Q: The target is elongation factor Ts: MAAITAQVVNEFRKKTGLGLMECKKLLTEADGDLAKAETLAKERGLKQAELRAGRAATAGRVEAYIHHDSKSGVLVELNCETDFVARNDEFKQLAKDLALHVMAVNPKYVRREDVPADAVAEQKRIFISQVADKPEAIQEKIAVGKLDSWYAESVLMDQPFIRDDTKSVKDVIMAVNARVGENISIARFARFIVGEAR
The starting nanobody, numbered sequentially like the target, is: EVQLLESGGGEVQPGGSLRLSCAASGFTFSKSTMSWYRQAPGKQREWVSVITKDGKDVYAESVKGRFTISRDNAKNTLYLQMSSLRAEDTAVYYCAKLHEDGPMWGFYWGQGTLVTVKP

Co-folded model of the target and the binder:
């Protein structure tokens, strides 16, 4: 077990923003391994972020991306709980990255609940027809799995994040939530291209 | 089956130029958003540039003004013109197919092409 000195604890506090006692707990759980302790801290913060996910978040910012030719652009409304977090540099950078993501990946909806129920039902029926030769219970399981991939085509929260393709947009938002201590949500976005049909 | 084959990597002096190509097959190239990523030794893969099906090009700040992404839909080929190369541009460069309009989606990767900028 590596020694857990006041200096190591202080370094860990600066990296994570956690309280002294929690840093000591995490470093003890990690046997003094700073990298392992950072991983444990991230996991704990994500758990706290999930508990916050239902809280009202009506502060925030609107972030814009205007393409250099002035013929396309994006607006994203990213919400948080207080104006303090809305001015936070990490929150601002997240909003900017989401605007670039929306421009590049072209989602249609923020979240799965925004997809019309009849569109989901129709797509599920199509997927089931593609495996109609399987037992009915297997058809359902395969169709649900295909729907998960299908959601990522159009649902922003489900899309692999363009800046880090190992994480979904949802994962990135939850990570920022964990670090800033507030619920964060994407309220809406708009993507405009000159001449595109409405 | 999606296939992406990068070429054009090599060694270059600082300030030099290279043009990368990516031959694509197994999907409707003209309906796809295409991208370049890179991975330096010991680092996480990072996004470099993206071009939409409509030709809208977007760049990471670190390469803006030096790199130009382009596509030739008739040849199913993606390009990256790199100029004013720096030591920090040394990486394996990957062609990627991103989500497109329609039922096919996902991130598909080529095998990569090595770019080395000698000090």
């Amino acid at each position: 077990m590596a020694a857990i000195t006041a200096q190591v604890v202080n370094e860990f506090r600066k990296k994570t923003g956690l309280g002294l006692m929690e840093c000591k707990k995490l470093l003890t759980e990690a046997d003094g391994d700073l990298a392992k302790a950072e991983t444990l801290a991230k996991e704990r913060g994500l758990k706290q972020a999930e508990l916050r996910a239902g809280r009202a978040a009506t502060a925030g910012r609107v972030e814009a991306y205007i393409h250099h030719d002035s013929k396309s652009g994006v607006l994203v409304e990213l919400n948080c709980e207080t104006d303090f977090v809305a001015r936070n540099d990490e929150f601002k950078q997240l909003a900017k990255d989401l605007a670039l993501h929306v421009m590049a990946v072209n989602p249609k909806y923020v979240r799965r609940e925004d997809v019309p129920a009849d569109a989901v039902a129709e797509q599920k029926r199509i997927f089931i027809s593609q495996v109609a030769d399987k037992p009915e219970a297997i058809q359902e399981k395969i169709a649900v799995g295909k729907l998960d991939s299908w959601y990522a085509e159009s649902v922003l929260m489900d899309q692999p994040f363009i800046r880090d393709d190992t994480k979904s947009v949802k994962d990135v938002i939850m990570a920022v939530n964990a670090r800033v201590g507030e619920n964060i949500s994407i309220a809406r976005f708009a993507r405009f291209i000159v001449g595109e049909a409405r | 089956e999606v296939q992406l084959l990068e070429s054009g990597g090599g060694e270059v002096q600082p300030g030099g130029s290279l043009r990368l190509s990516c031959a694509a097959s197994g999907f409707t190239f003209s309906k796809s958003t295409m991208s370049w990523y890179r991975q330096a030794p010991g680092k996480q893969r990072e996004w470099v540039s993206v071009i939409t099906k409509d030709g809208k090009d977007v760049y990471a700040e670190s390469v803006k003004g030096r790199f130009t992404i382009s596509r030739d839909n008739a040849k199913n080929t993606l390009y990256l013109q790199m100029s004013s190369l720096r030591a920090e541009d040394t990486a394996v460069y990957y062609c990627a197919k991103l989500h497109e309009d329609g039922p096919m989606w996902g991130f598909y990767w080529g095998q990569g092409t090595l770019v080395t900028v000698k000090p």

A: All structures and binding effects here are computed, and would need experiments to confirm them.

Q: In the nanobody's CDR2, Val58 rests against target Leu100. What does p.Val58Met do?

A: It is predicted to bind much more tightly and becomes the best design so far. Met58 reaches target Tyr65, Met103 and Ala104, so the longer, flexible side chain probably fills this hydrophobic patch better.

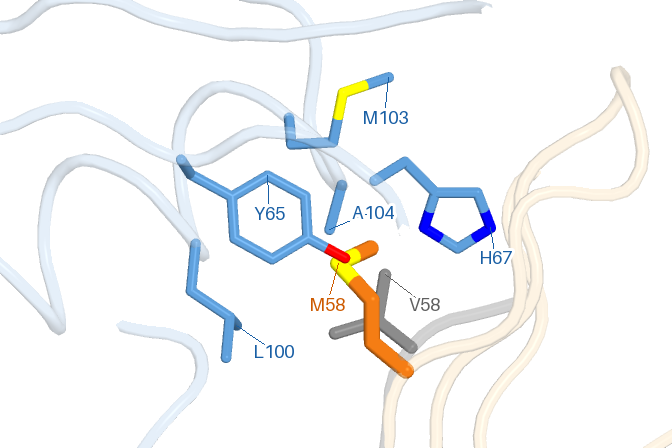
The p.Val58Met site, old side chain gray and new orange, with target Tyr65, Leu100, Met103 and Ala104 in blue. Throughout, dashed lines are the polar contacts of just the one model drawn; the discussion ignores those that don't recur across predictions.

Q: Keeping Met58, what about p.Thr52Tyr? This CDR2 threonine touches target Ala104.

A: The design scores far below the best so far. No reliable binding arrangement emerges, so there are no contacts to read, but the ring may be too large here.

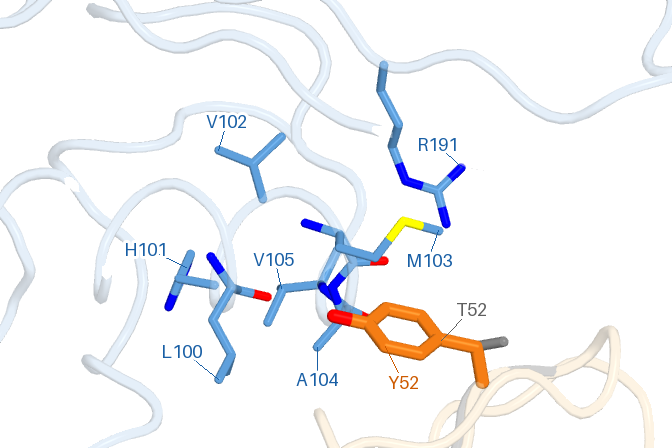
The p.Thr52Tyr variant laid onto the earlier pose, near target Met103, Ala104 and Arg191.

Q: Lys56 in CDR2 touches target His67, Ser72 and Met103 and forms a salt bridge with Asp69. How does p.Lys56Leu fare?

A: It is expected to reduce affinity. Leucine keeps the packing but cannot pair with Asp69, which suggests that the charge matters.

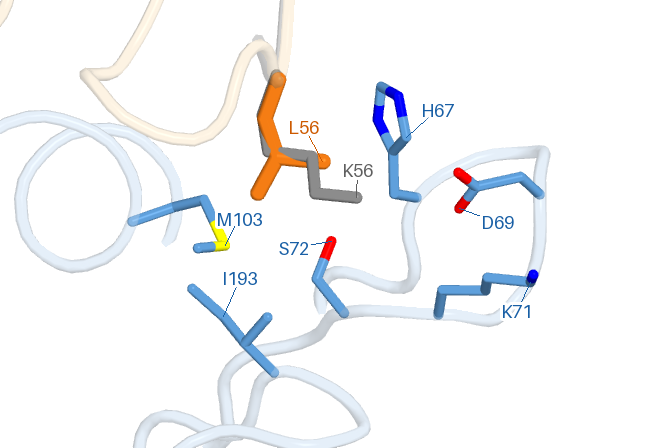
The p.Lys56Leu site with target His67, Asp69, Ser72 and Met103.

Q: In CDR3, His99 contacts target Val105 and Glu153, while Glu100 has no lasting partner. What if p.His99Thr and p.Glu100Phe come together?

A: The pair is predicted to stabilize the complex, and both join Met58 in the best design so far. Thr99 only grazes target Pro160, while Phe100 lies against Val105, Ala152, Glu153 and Pro160. Nanobody Trp105 also gains a hydrogen bond to the backbone of target Asp158. Covering this patch and removing an acid near Glu153 may both help, though neither mutation can be credited alone.

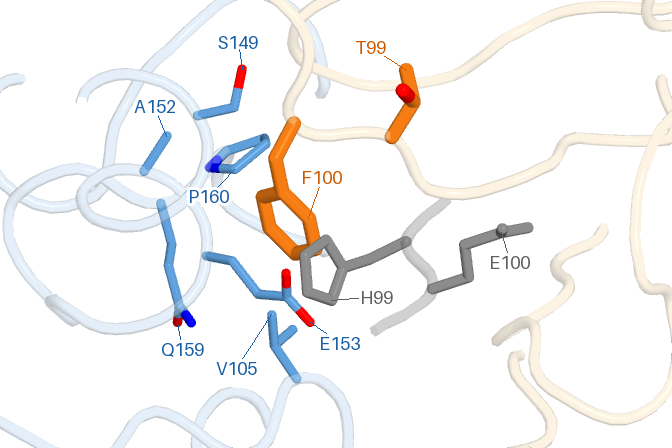
The p.His99Thr and p.Glu100Phe sites, old binder laid onto the new pose, with target Val105, Ala152, Glu153 and Pro160.

Q: In that design, Lys56 contacts target His67 and Asp69, and Gly106 in CDR3 brushes target Pro160. What about p.Lys56Gln with p.Gly106Phe?

A: This combination is predicted to bind worse. Gln56 meets target Ser72 and Met103 without the salt bridge, Phe106 finds no consistent partner, and nanobody Val50, Thr52 and Leu98 lose contacts. The missing charge may contribute.

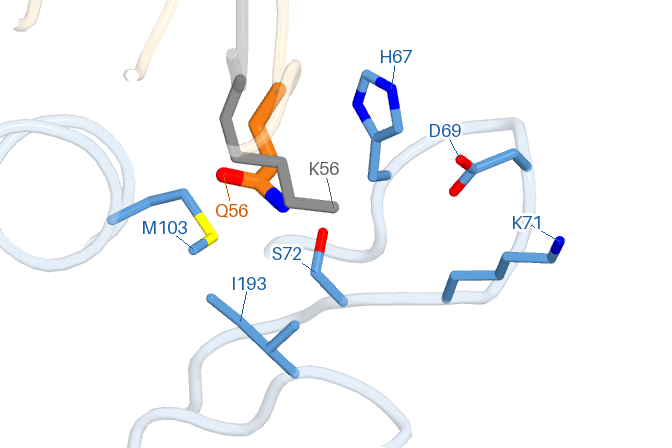
The p.Lys56Gln site with target His67, Asp69, Ser72 and Met103.

Q: Next to that lysine, Asp57 hydrogen-bonds to target His67 and His68. What happens with p.Lys56Phe plus p.Asp57Ala?

A: Together they are expected to reduce affinity sharply. Phe56 lies against target His67, Ser72, Met103 and Ile193, while Ala57 hardly reaches the target. The added packing apparently cannot replace the salt bridge and hydrogen bonds.

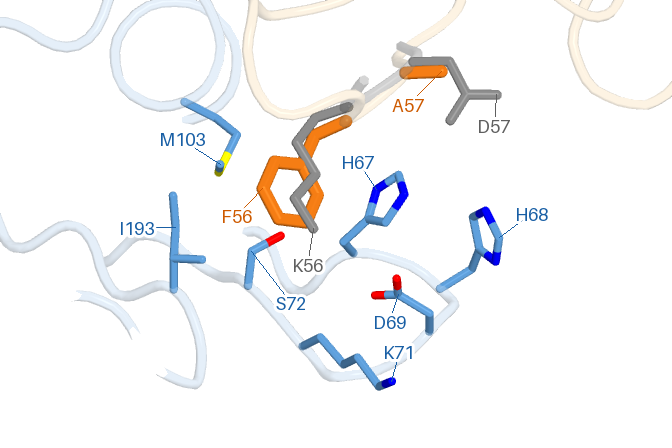
The p.Lys56Phe and p.Asp57Ala sites with target His67, His68, Asp69 and Ile193.

Q: And p.Lys56Phe alone, replacing just the partner of target His67 and Asp69?

A: It scores below the best design so far, though by less than the pair. The ring packs the same way and again lacks the salt bridge, so losing Asp57 probably explains the pair's extra cost.

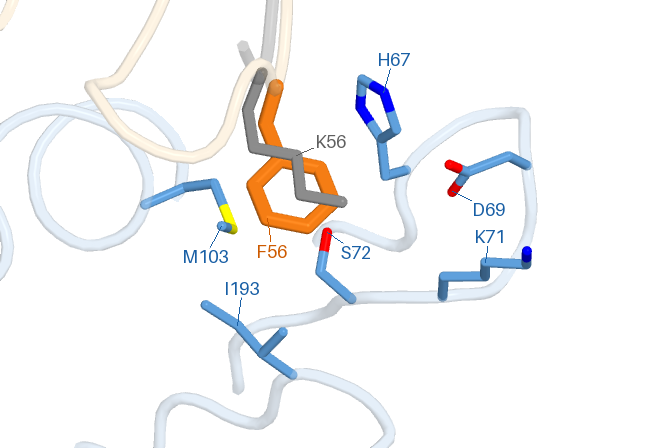
The p.Lys56Phe site with target His67, Asp69, Met103 and Ile193.

Q: Val50 in CDR2 sits against target Ala104 and Ile162. What of p.Val50Ala with p.Asp57Ser, which replaces the partner of the two target histidines?

A: The design is predicted to bind far more weakly. Ala50 only skims target Ile162, Ser57 makes neither hydrogen bond, and nanobody Arg45 loses its salt bridge to target Asp165. Both new side chains seem too short for their sites.

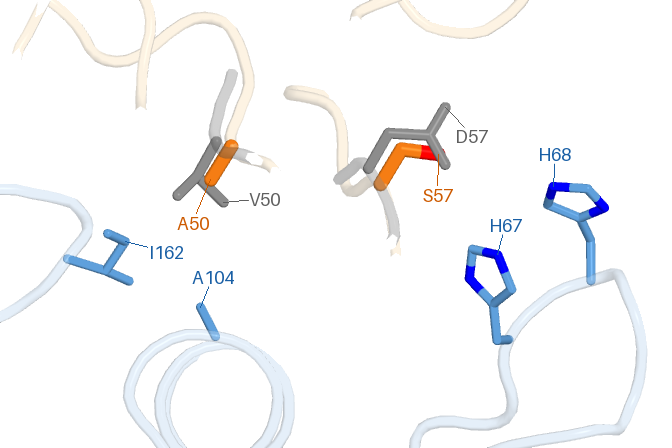
The p.Val50Ala and p.Asp57Ser sites with target His67, His68, Ala104 and Ile162.

Q: In CDR3, Leu98 touches target Val105 and Pro160, and Phe107 touches target Ile162 and Asp165. How do p.Leu98Ile and p.Phe107Val do?

A: They are predicted to destabilize the complex greatly. Ile98 shifts to target Ile162 and Val107 to Pro160, while nanobody Asp57 and Trp105 each lose a hydrogen bond. The beta-branched residues may reseat the loop, but their effects cannot be separated.

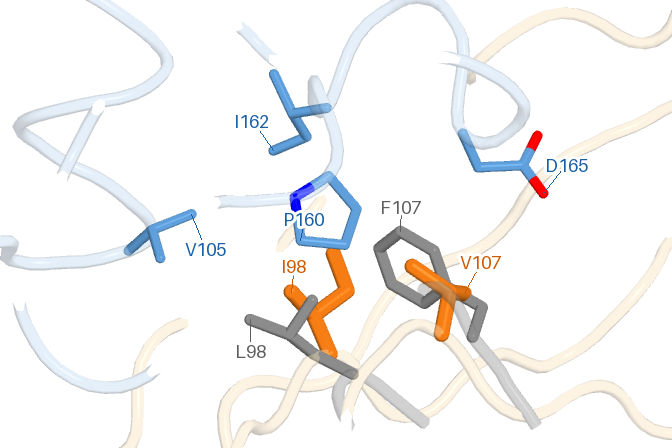
The p.Leu98Ile and p.Phe107Val sites with target Val105, Pro160, Ile162 and Asp165.

Q: What does p.Asp57Ser do by itself, at the contact with target His67 and His68?

A: It is predicted to bind worse than the best design so far. Serine makes only glancing contact with His67, so the lost hydrogen bonds are the likely cause. The larger drop alongside p.Val50Ala suggests that Val50 contributes too.

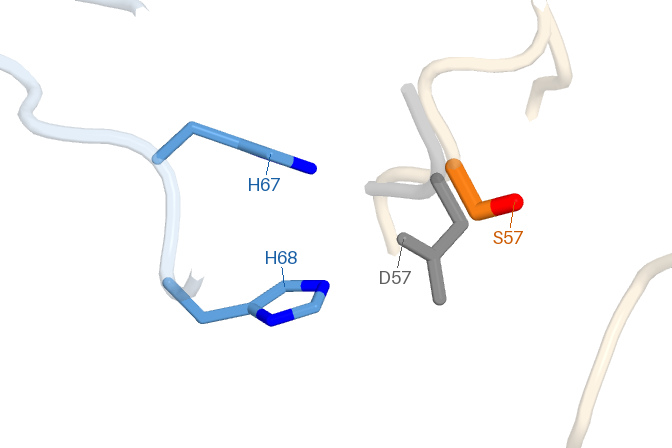
The p.Asp57Ser site with target His67 and His68.

Q: Nanobody Phe100 covers target Val105, Ala152, Glu153 and Pro160. What about p.Phe100Arg?

A: A large reduction in affinity is expected. Arginine could in principle pair with Glu153, yet it holds no stable contact. This suggests that the patch rewards the ring's nonpolar packing.

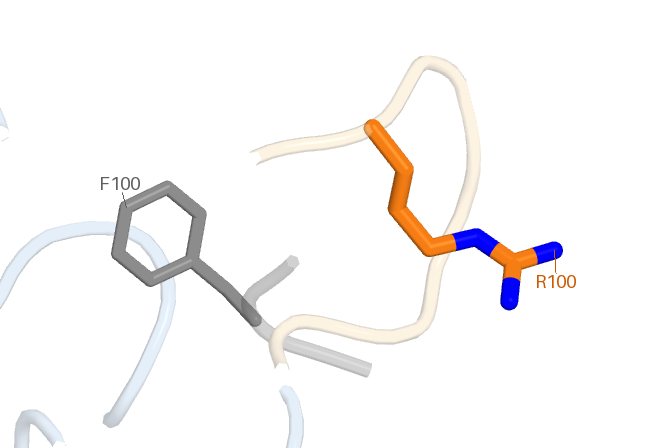
The p.Phe100Arg site, with the old binder laid onto the new pose.

Q: Val50 contacts target Ala104 and Ile162, and Gly106 just reaches target Pro160. What follows from p.Val50Arg with p.Gly106Tyr?

A: This scores far below the best design so far, and its placement on the target is too uncertain to interpret. A long, charged residue may not fit valine's nonpolar site, though the tyrosine could also be responsible.

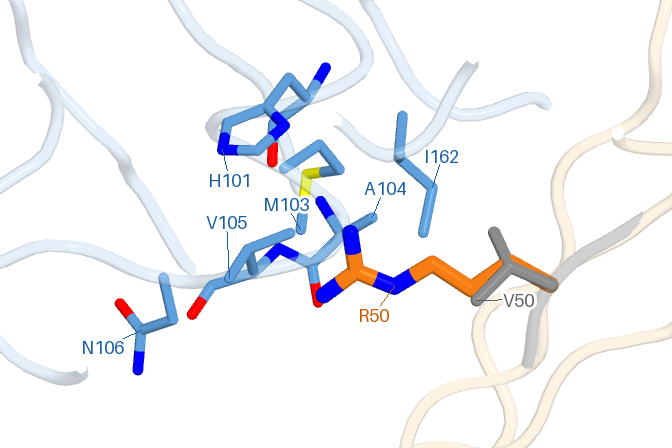
The p.Val50Arg site, variant laid onto the earlier pose, near target Ala104, Val105 and Ile162.

Q: Met58 lies against target Tyr65, Leu100, Met103 and Ala104, and Phe107 against target Ile162 and Asp165. How about p.Met58Trp with p.Phe107Trp?

A: Much weaker binding is predicted. Trp58 keeps those neighbors and adds a hydrogen bond to Tyr65, but Trp107 touches only Asp165, and nanobody Asp57 loses both histidine bonds. The added bulk may push CDR2 out of position.

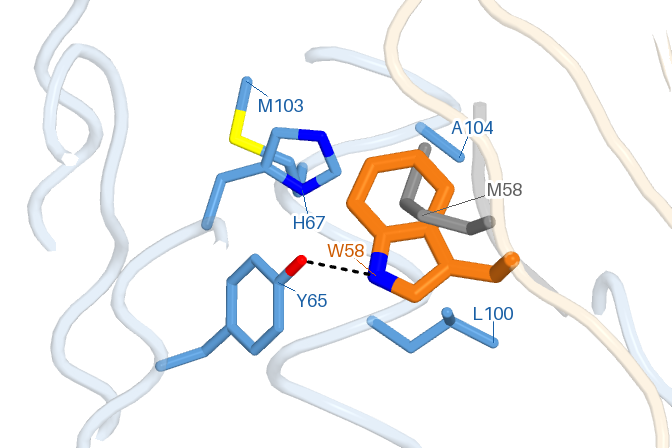
The p.Met58Trp site with target Tyr65, Leu100, Met103 and Ala104.

Q: Back at Thr52, beside target Ala104, what does p.Thr52Met do?

A: It is predicted to destabilize the complex severely. Met52 adds contact with target Met103, but nanobody Asp57 loses its hydrogen bonds and Leu98 leaves target Val105. As with tyrosine, there seems to be too little room.

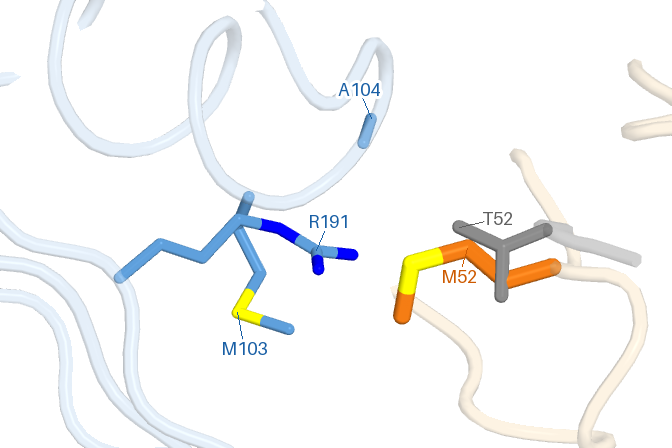
The p.Thr52Met site with target Met103, Ala104 and Arg191.

Q: Thr99 in CDR3 lightly touches target Pro160. What is the effect of p.Thr99Phe?

A: It scores below the best design so far. Phe99 finds no regular partner, while nanobody Val50 loses target Ile162 and Trp105 loses target Gln159. The contacts do not clearly explain the drop.

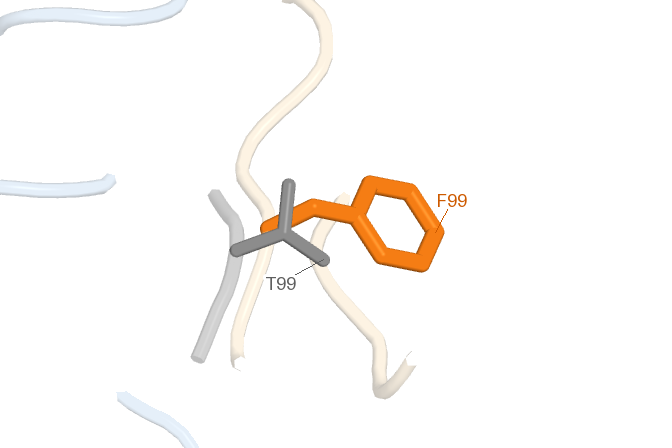
A close-up of p.Thr99Phe.

Q: Which design is best overall?

A: The one carrying p.Val58Met, p.His99Thr and p.Glu100Phe, which is predicted to bind far better than the start: EVQLLESGGGEVQPGGSLRLSCAASGFTFSKSTMSWYRQAPGKQREWVSVITKDGKDMYAESVKGRFTISRDNAKNTLYLQMSSLRAEDTAVYYCAKLTFDGPMWGFYWGQGTLVTVKP

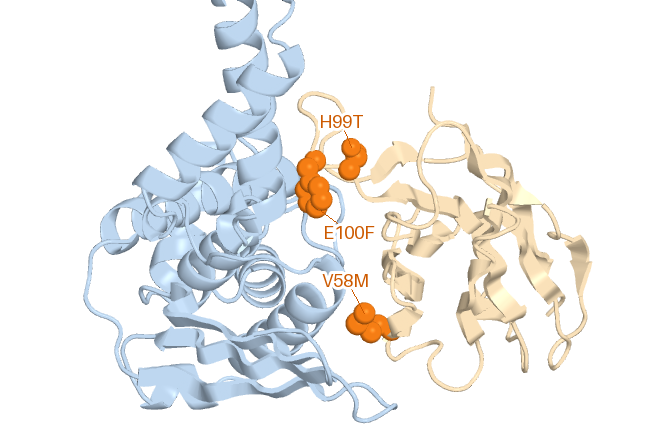
The final complex, target pale blue and nanobody pale orange, with the mutated side chains as orange spheres.

Q: What does this target want from a binder?

A: The predictions favor well-fitted hydrophobic side chains at two patches: a flexible methionine at nanobody position 58 against target Tyr65, Leu100, Met103 and Ala104, and an aromatic ring at position 100 against target Val105, Ala152, Glu153 and Pro160. They also favor polar anchors, with Lys56 pairing with target Asp69 and Asp57 bonding to target His67 and His68.

Nanobody Val50, Leu98, Trp105 and Phe107 supply further packing. Framework Tyr37, Arg45, Trp47 and Trp109 engage the target around Ile162 to Asp165, though they and Trp105 are untested by mutation.

The predictions disfavor bulk at 52, arginine at 100, phenylalanine at 99, and trading either polar anchor for extra packing.